The site considered here, on a geranylgeranyl reductase family protein from Actinomycetes, poses a problem of mixed chemistry. A strand edge offers backbone hydrogen bonds, aromatic and aliphatic side chains offer surface to bury, and acidic residues among them need either water or a polar partner. An 84-residue minibinder must accommodate all three with one fold. All structures and binding effects described here are inferred by computation, not observed.

Target sequence: MALGAGAQPLEGARAVDVERDGDRVTGVVFRRPDESTATVRCDRLVVADGARSPLGRVLGREWHRDTAYGVAARGYIASGRSDDEWISSHLELRGEDGELLSGYGWVFPLGDGEVNVGVGTLATERRPADVRLRSLLDLYADLRRDEWQFDGAVRAPASALLPMGGAVSGVAGRNWALIGDAAGCVNPLNGEGIDYGLETGRSVVELLGTDDWTGAWPAVLRRHYGEAFSIARRLAGLLTVPRLLPAAGPVGMRSRALMTVALRVMGNLVTEADRDVVARAWRLAGRLSVRLDHRAPFS

Starting binder: MARPFFALDIQVRPRRRGDRLVVDVRILNPRIRRFFTRELRERFIRRNRRSLIQLAYYALFESRRGRRILRRGRIRSVEIEFVD

Predicted structure:
């Protein structure tokens, strides 16, 4: 636990800005719960403030939407099954015309008559989903209404966009770096980012002895994730093409070999230690894919 | 704070057994479940351990019953297992 190692928390305060001397960050400006501000001085700054990364944007992070990204919406709905113990995720996500969409929905029983219901899907610049996300949430709730005994409308909807596959630039400066979701370290095929957050938190510590992180940190990120993210982004983008998933999915499910490959790839279960043909092909595809990118991960 | 998961029909149930939290996992869709060999299940748990724990705690903190379960004492370990 970080507190056991001597970390000093500043609970309730929100980082809103930085102070600089030339190209170095010298402090972080926090807003306290009473709306007052305070500055904490620092020699180094590591930013892990999530996908929106408000401090990353202050520091110059740019999100590039020319590759697949995640979109999600959720809300709360009354349910007779609010005391159910199982948290459910469902692959079947359908649009207004009944067409199968890339993505999934979820139902999280909360107790006391309420359920957290939501949807997540992939989007691209050419096929953006964020405009229709509220309608999709309502459609999903209707799809599950009888099964989950939903009553009334979805309340308090909220949505979010999730940069993926390193589709961000400006991830470091002289003495500061973005890690985790703030750096776009999210698997484009499944939206997972927790392990990358921890890995990048470990990796960035190796730079503490160096004077300028501007080039060094993106190079570390590209070395570790660039090839895998590049090919994963291409596959995720392909999954947003209309009619591809409805046509190819049933055929692929007839082959044990193809489904095993798909589950390993989509679940990010292929590791660097794997030496089989599928793993070698995946890594080769990543090497080729990076060479073809208009904008490589973390660039 | 619900994060996207690998696109599967999946259910997760956190339960408390003394000072252990047990996270049950099952795959709803039998057409997909048949492809989850013992090896893939082990890899899935290993790869997604932290995400599954976070999801379990999120679900527990969001509900009154879950908060009562957490307040019964300190959790010393978390176990994750497929139950299907």
């Amino acid at each position: 636990m970080a507190l056991g190692a001597g970390a000093q928390p500043l609970e309730g305060a929100r980082a809103v800005d930085v102070e600089r001397d030339g190209d170095r960050v010298t402090g972080v400006v926090f807003r306290r719960p009473d709306e007052s501000t305070a500055t904490v001085r620092c020699d180094r700054l590591v930013v892990a403030d999530g996908a929106r990364s408000p401090l990353g944007r202050v520091l110059g992070r740019e999100w590039h939407r020319d590759t697949a990204y995640g979109v999600a919406a959720r809300g709360y709905i009354a349910s007779g099954r609010s005391d159910d113990e199982w948290i459910s995720s469902h692959l079947e996500l359908r649009g207004e015309d009944g067409e199968l969409l890339s993505g999934y929905g979820w139902v999280f029983p909360l107790g006391d008559g309420e359920v957290n219901v939501g949807v997540g899907t992939l989007a691209t610049e050419r096929r953006p989903a964020d405009v229709r996300l509220r309608s999709l949430l309502d459609l999903y709730a209707d799809l599950r209404r009888d099964e989950w005994q939903f009553d009334g409308a979805v309340r308090a909807p909220a949505s979010a966009l999730l940069p993926m596959g390193g589709a961000v630039s400006g991830v470091a400066g002289r003495n500061w770096a973005l890690i985790g979701d703030a750096a776009g370290c999210v698997n484009p095929l499944n939206g997972e980012g927790i392990d990358y957050g921890l890995e990048t938190g470990r990796s960035v510590v190796e730079l503490l002895g160096t004077d300028d992180w501007t080039g060094a940190w993106p190079a570390v990120l590209r070395r570790h994730y660039g090839e895998a993210f590049s090919i994963a982004r291409r596959l995720a983008g392909l999954l947003t093409v209309p009619r591809l998933l409805p046509a190819a999915g049933p055929v692929g499910m007839r082959s044990r070999a193809l489904m095993t490959v798909a589950l390993r790839v989509m679940g990010n279960l292929v590791t660097e230690a794997d030496r089989d043909v599928v793993a070698r092909a995946w890594r080769l595809a990543g090497r080729l894919s990076v060479r073809l990118d208009h904008r490589a991960p973390f660039s | 704070m619900a994060r996207p998961f690998f696109a599967l029909d999946i259910q997760v149930r956190p339960r408390r057994r003394g000072d252990r939290l047990v996270v049950d996992v099952r795959i709803l869709n039998p057409r997909i479940r048949r492809f989850f060999t013992r090896e893939l299940r082990e890899r899935f748990i290993r790869r997604n351990r932290r995400s599954l724990i976070q999801l379990a705690y999120y679900a527990l903190f969001e509900s009154r019953r879950g908060r009562r379960i957490l307040r019964r004492g300190r959790i010393r370990s978390v176990e994750i297992e497929f139950v299907d």

In the starting model, the binder's first strand pairs with target I87 and S89, and its N-terminal loop reaches target Y104. Helix 1 lies against target M259 and L263, helix 2 runs from target L269 past E192 to F108, and helix 3 meets target E85 and D112. Each step applies several swaps to the binder and is judged against the running best, initially this design.

For the F6→V + D24→W + R43→F + S51→R variant, binding to the target probably deteriorates sharply. In helix 2, R43 forms a salt bridge with target D274 and a hydrogen bond to the backbone of L269, whereas phenylalanine only rests against L269. Binder position 51 also gives up its hydrogen bond to target E192, and the pose shifts. These polar losses plausibly contribute.

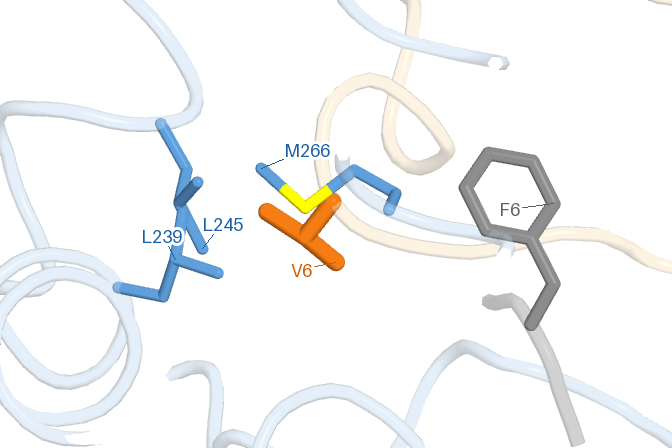
F6→V near target L239, L245 and M266, with the old binder laid onto the new pose; old side chains are gray, new ones orange and target residues blue. These views use one predicted model apiece and draw its polar contacts as dashes; the text follows the consensus of the predictions, so the two can differ.

If I10→T + V12→F + S51→R is made, binding is likely to be comparable. Binder positions 10 and 12 still pair with target S89 and I87 through the main chain, which different side chains can support. Binder R51 replaces the serine's hydrogen bond to target E192 with a salt bridge. With no clear gain, the starting design stays.

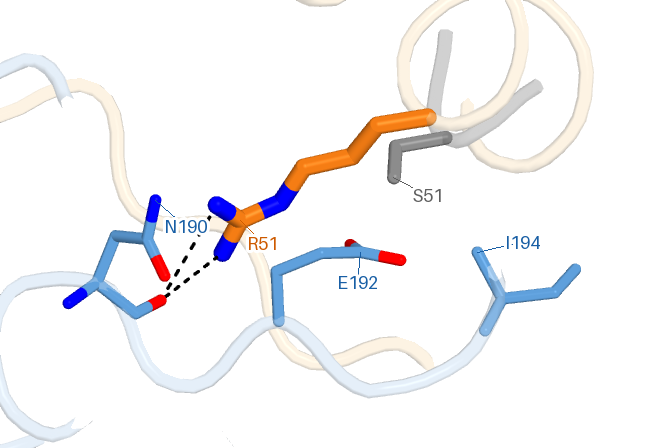
S51→R beside target N190, E192 and I194.

Under I10→Q + R13→E + L55→E, predicted affinity falls steeply. The variant cannot be placed reliably, so only the old contacts offer clues. Binder R13 pairs with target E85, which glutamate should repel, and binder L55 covers target I87 and F108, where a charge would be costly to bury.

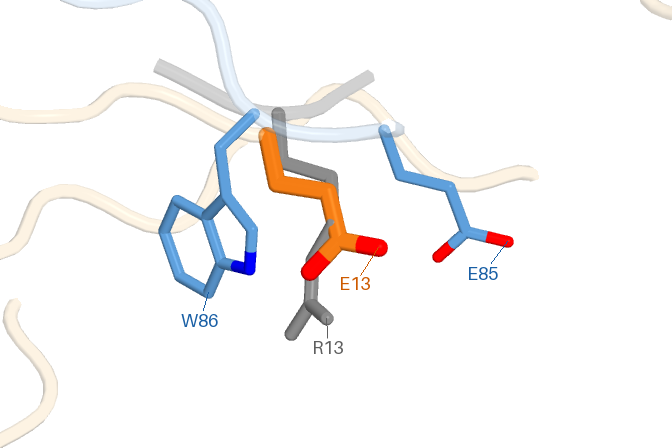
R13→E with target E85 and W86.

With A7→F + R13→K + R26→K in this binder, modelled binding goes down. Loop position 7 leaves target L91 for N190, M266 and G267. Both lysines preserve the arginines' contact with target W86, and binder K13 keeps the salt bridge to target E85, so the contacts do not readily explain the decline.

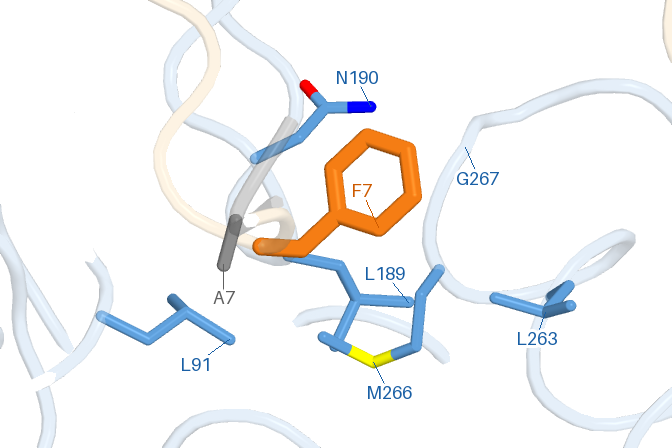
A7→F among target L91, N190, M266 and G267.

For the P4→I + Q11→F + R26→V + Y58→W variant, binding probably deteriorates greatly. No dependable model of the complex emerges. Binder Q11 normally lies across target W86 and S88 and hydrogen-bonds to the serine, which a phenylalanine side chain cannot do. Valine may also fall short of target W86, which binder R26 reaches, but no single cause can be assigned.

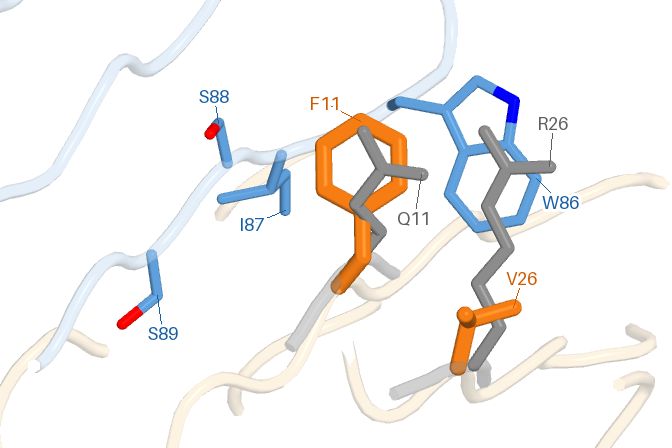
Q11→F and R26→V with target W86, I87, S88 and S89.

If L8→I + D9→Q + L55→R is made, binding is likely to be poorer. Binder position 55 abandons target I87 and F108 for a salt bridge with E192, and the binder settles differently. Its I8 and Q9 make hydrogen bonds to target L91 and H90, respectively, but these apparently do not repay the lost hydrophobic contact.

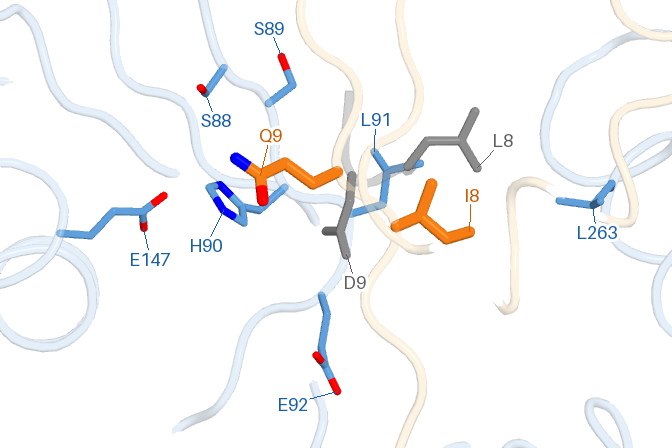
L8→I and D9→Q near target S89, H90 and L91.

Under F5→I + R26→L + L40→M, affinity is expected to go down. Loop position 5 loses its backbone hydrogen bond to target Y104 and merely grazes N190 and E192, while binder position 40 moves from target R264 to L263. The salt bridge from binder R13 to target E85 also disappears, suggesting a looser hold by both loop and strand.

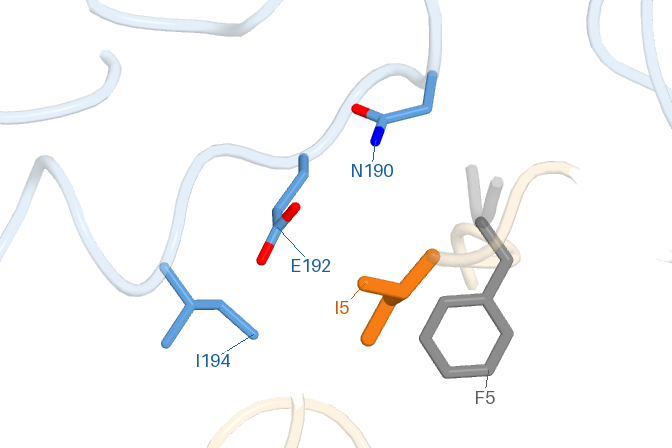
F5→I near target N190, E192 and I194.

Making A2→P + F35→V + N48→H raises predicted binding. In helix 2, N48 only brushes target E192, but histidine hydrogen-bonds to the backbone of target G267. In helix 1, the smaller V35 keeps target R256 and M259 while releasing L263, and binder I32 gains contact with target M259. The new hydrogen bond is a plausible contributor, although it is not tested alone. This variant becomes the running best.

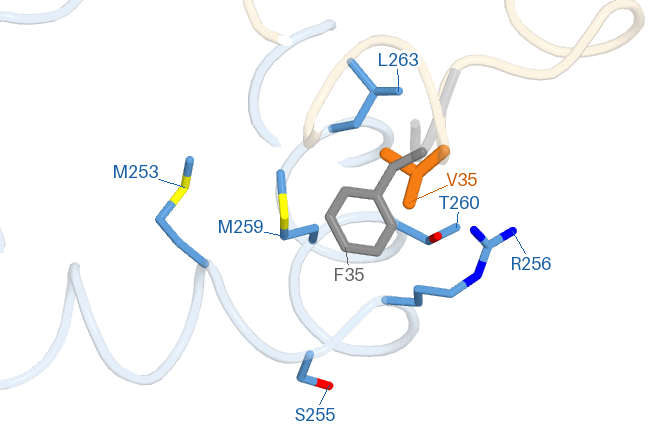
F35→V with target R256, M259 and L263.

For the L40→D + F44→N + L55→I variant, binding probably deteriorates. Binder L40 leans on target R264 and binder L55 on target F108, and neither replacement holds a stable contact. Helix 2 thus seems to lose nonpolar support. Even isoleucine, which branches closer to the backbone, need not reproduce the fit of leucine.

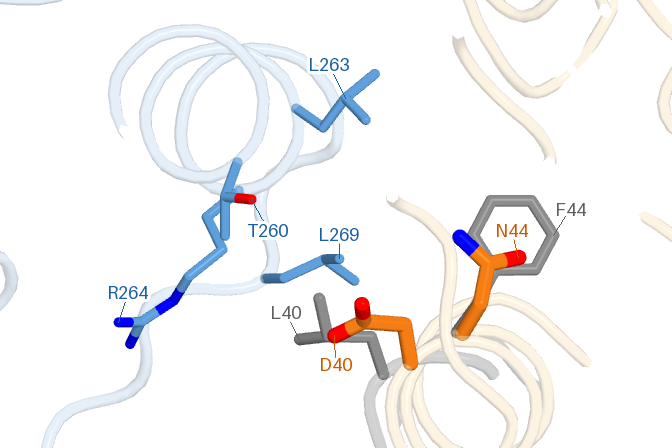
L40→D and F44→N near target L263, R264 and L269.

If P4→A + F44→S + R47→Y + R50→Q is made, binding is likely to be poorer. In the running best, P4 nestles against target Y104, W106 and F108, whereas alanine moves to target N190 and E192. Binder Q50 stays near target D195 but cannot keep the arginine's salt bridge, and binder position 47 trades target L269 for T271. Both the aromatic contact and the charge pair may matter.

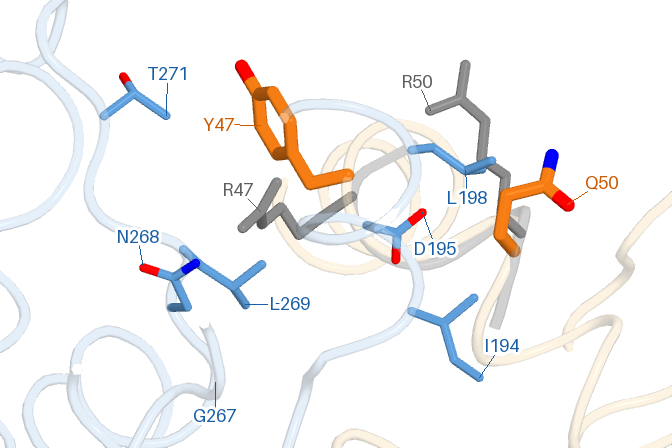
R50→Q and R47→Y with target D195, L198, L269 and T271.

Under Q11→T + Q54→L + S63→F, computed affinity drops markedly. Binder T11 retains the hydrogen bond to target S88, binder L54 still meets target I194, and binder F63 adds target D83 and G111 to the existing contact with L110. Binder L8 loses a backbone hydrogen bond to target S89, but the contacts scarcely account for so large a fall.

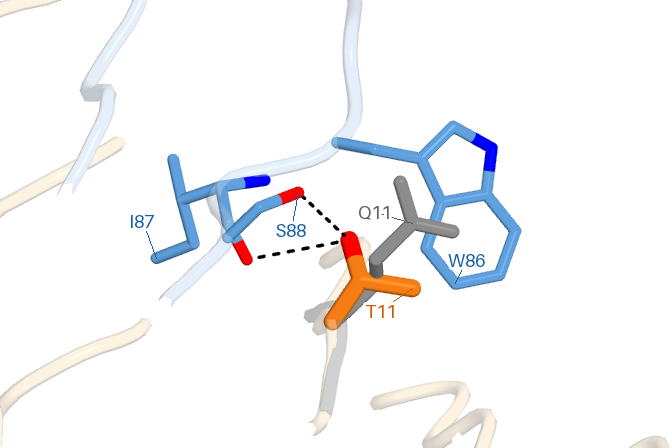
Q11→T beside target W86, I87 and S88.

With F5→H + Q11→Y + R13→F, predicted binding goes far down. The new rings on strand 1 still cover target W86, but the hydrogen bond to target S88 and the salt bridge to E85 are gone. The N-terminal loop also loses backbone hydrogen bonds to target S89. Covering this surface seems a poor substitute for pairing with its polar groups.

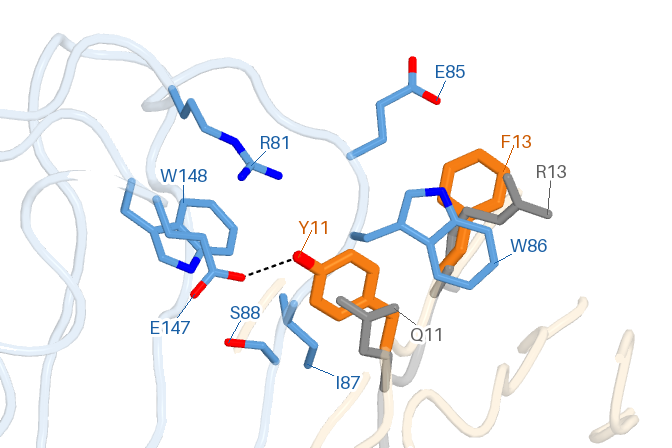
Q11→Y and R13→F with target E85, W86 and S88.

For the P4→R + Q11→E + R64→P variant, binding probably deteriorates severely. Proline removes the salt bridge from helix 3 to target D112. Binder R4 stays against target Y104 and W106 but loses F108 and the backbone hydrogen bond to Y104. Binder E11 still bonds to target S88, though its charge may be unwelcome near an acidic patch.

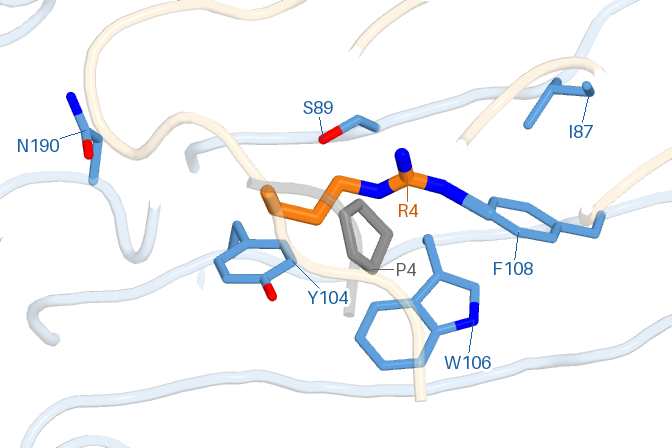
P4→R among target Y104, W106 and F108.

If D9→E + H48→L + Y58→A is made, binding is likely to be poorer. Leucine cannot supply the histidine's hydrogen bond to target G267, and alanine forfeits the tyrosine's contacts with target F108 and N116. Binder E9 gains a salt bridge to target R144, but the pose changes and binder P4 parts from target W106. The losses apparently outweigh the new ion pair.

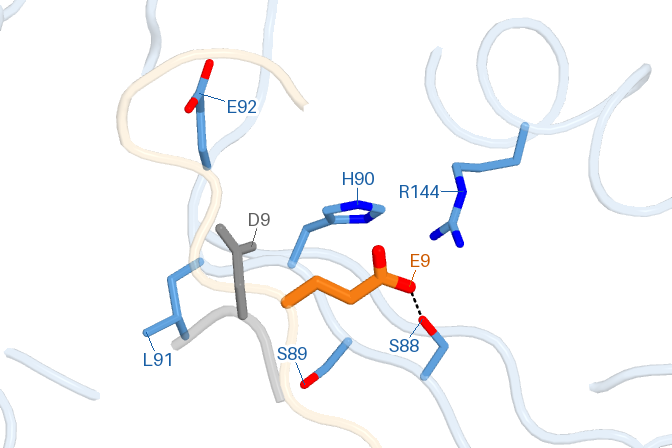
D9→E near target S88, H90, L91 and R144.

Under F6→Y + I10→Y + V12→I, predicted affinity goes up. Binder F6 offers a backbone hydrogen bond to target S89, whereas tyrosine settles among target Y104, M164 and L189 and hydrogen-bonds to the backbones of P188 and N190. Binder Y10 and I12 preserve the strand pairing while adding side-chain contact with target S89 and I87. Fuller packing in either region could explain the gain, and this variant becomes the running best.

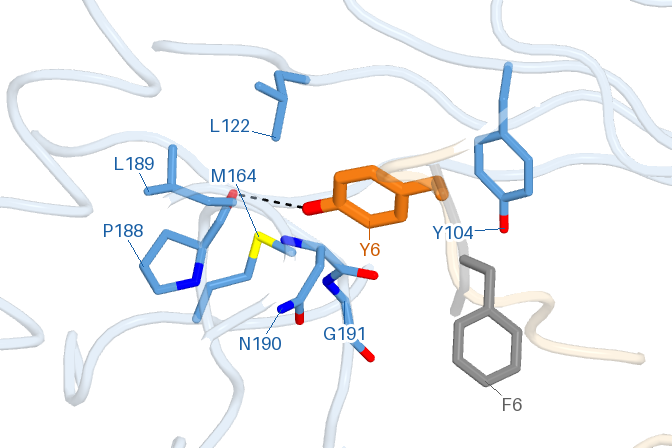
F6→Y among target Y104, M164, P188, L189 and N190.

Making R3→P + N29→D + Y58→E + R72→Q is expected to strengthen binding. Binder R3 gives up a salt bridge to target D181, while its replacement lies against target Y104, W106 and F108 and makes a backbone hydrogen bond to Y104. Proline's ring suits aromatic faces and restrains a loop, which may explain the benefit. The loop rearranges, with binder P4 moving to target E192. None of the other new side chains engages the target steadily, so the tyrosine at binder position 58 appears dispensable here. All four swaps are kept.

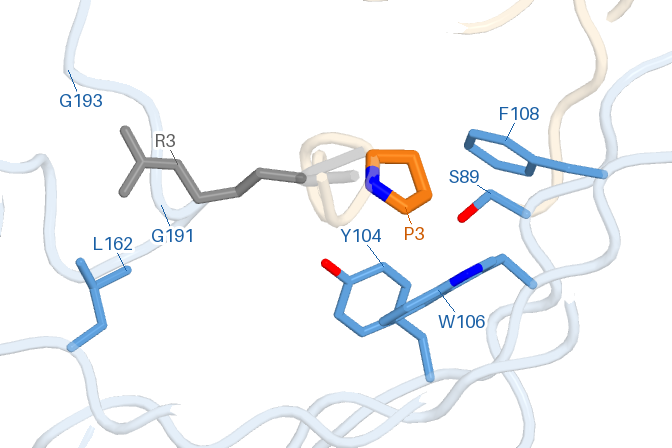
R3→P with target Y104, W106, F108 and L162.

The best design overall carries A2→P + R3→P + F6→Y + I10→Y + V12→I + N29→D + F35→V + N48→H + Y58→E + R72→Q. It is predicted to bind far better than the start, and its interface is modelled with confidence.

Final binder: MPPPFYALDYQIRPRRRGDRLVVDVRILDPRIRRVFTRELRERFIRRHRRSLIQLAYEALFESRRGRRILRQGRIRSVEIEFVD

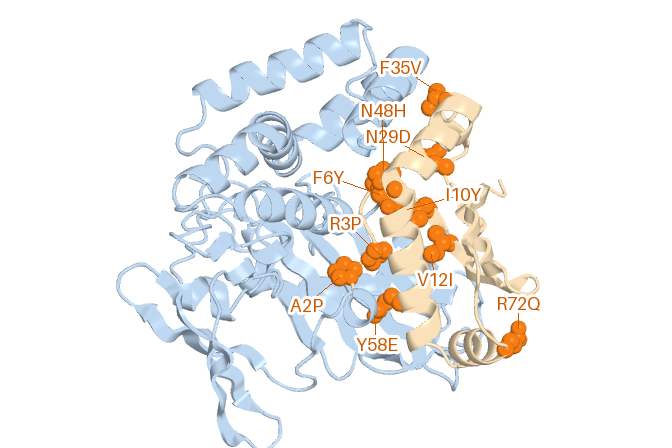
The whole final complex, with the target pale blue, the binder pale orange and side chains that differ from the start as orange spheres.

The predictions favor a binder whose first strand pairs with target I87 and S89, with Y10 and I12 adding side-chain packing. On that strand they favor Q11 against target S88 and R13 against target E85. Every variant that replaces binder Q11 fares much worse, although always in company with other swaps. In the N-terminal loop, they favor a proline against target Y104, W106 and F108, followed by aromatics at positions 5 and 6. In the final model, binder F5 meets target L91, Y104 and N190, while binder Y6 has moved to hydrogen-bond with target E192.

Along the helices, the preferred pattern is leucine at 55 against target F108, histidine at 48 to bond with target G267 and E192, and arginines at 43, 50 and 64 opposite target D274, D195 and D112. The predictions disfavor charge at binder position 55, aromatics at 11 and 13, and removal of those helical salt bridges. Because the swaps come in groups, each preference remains an inference, but together they suggest adding packing while preserving the strand pairing and the polar partners around it.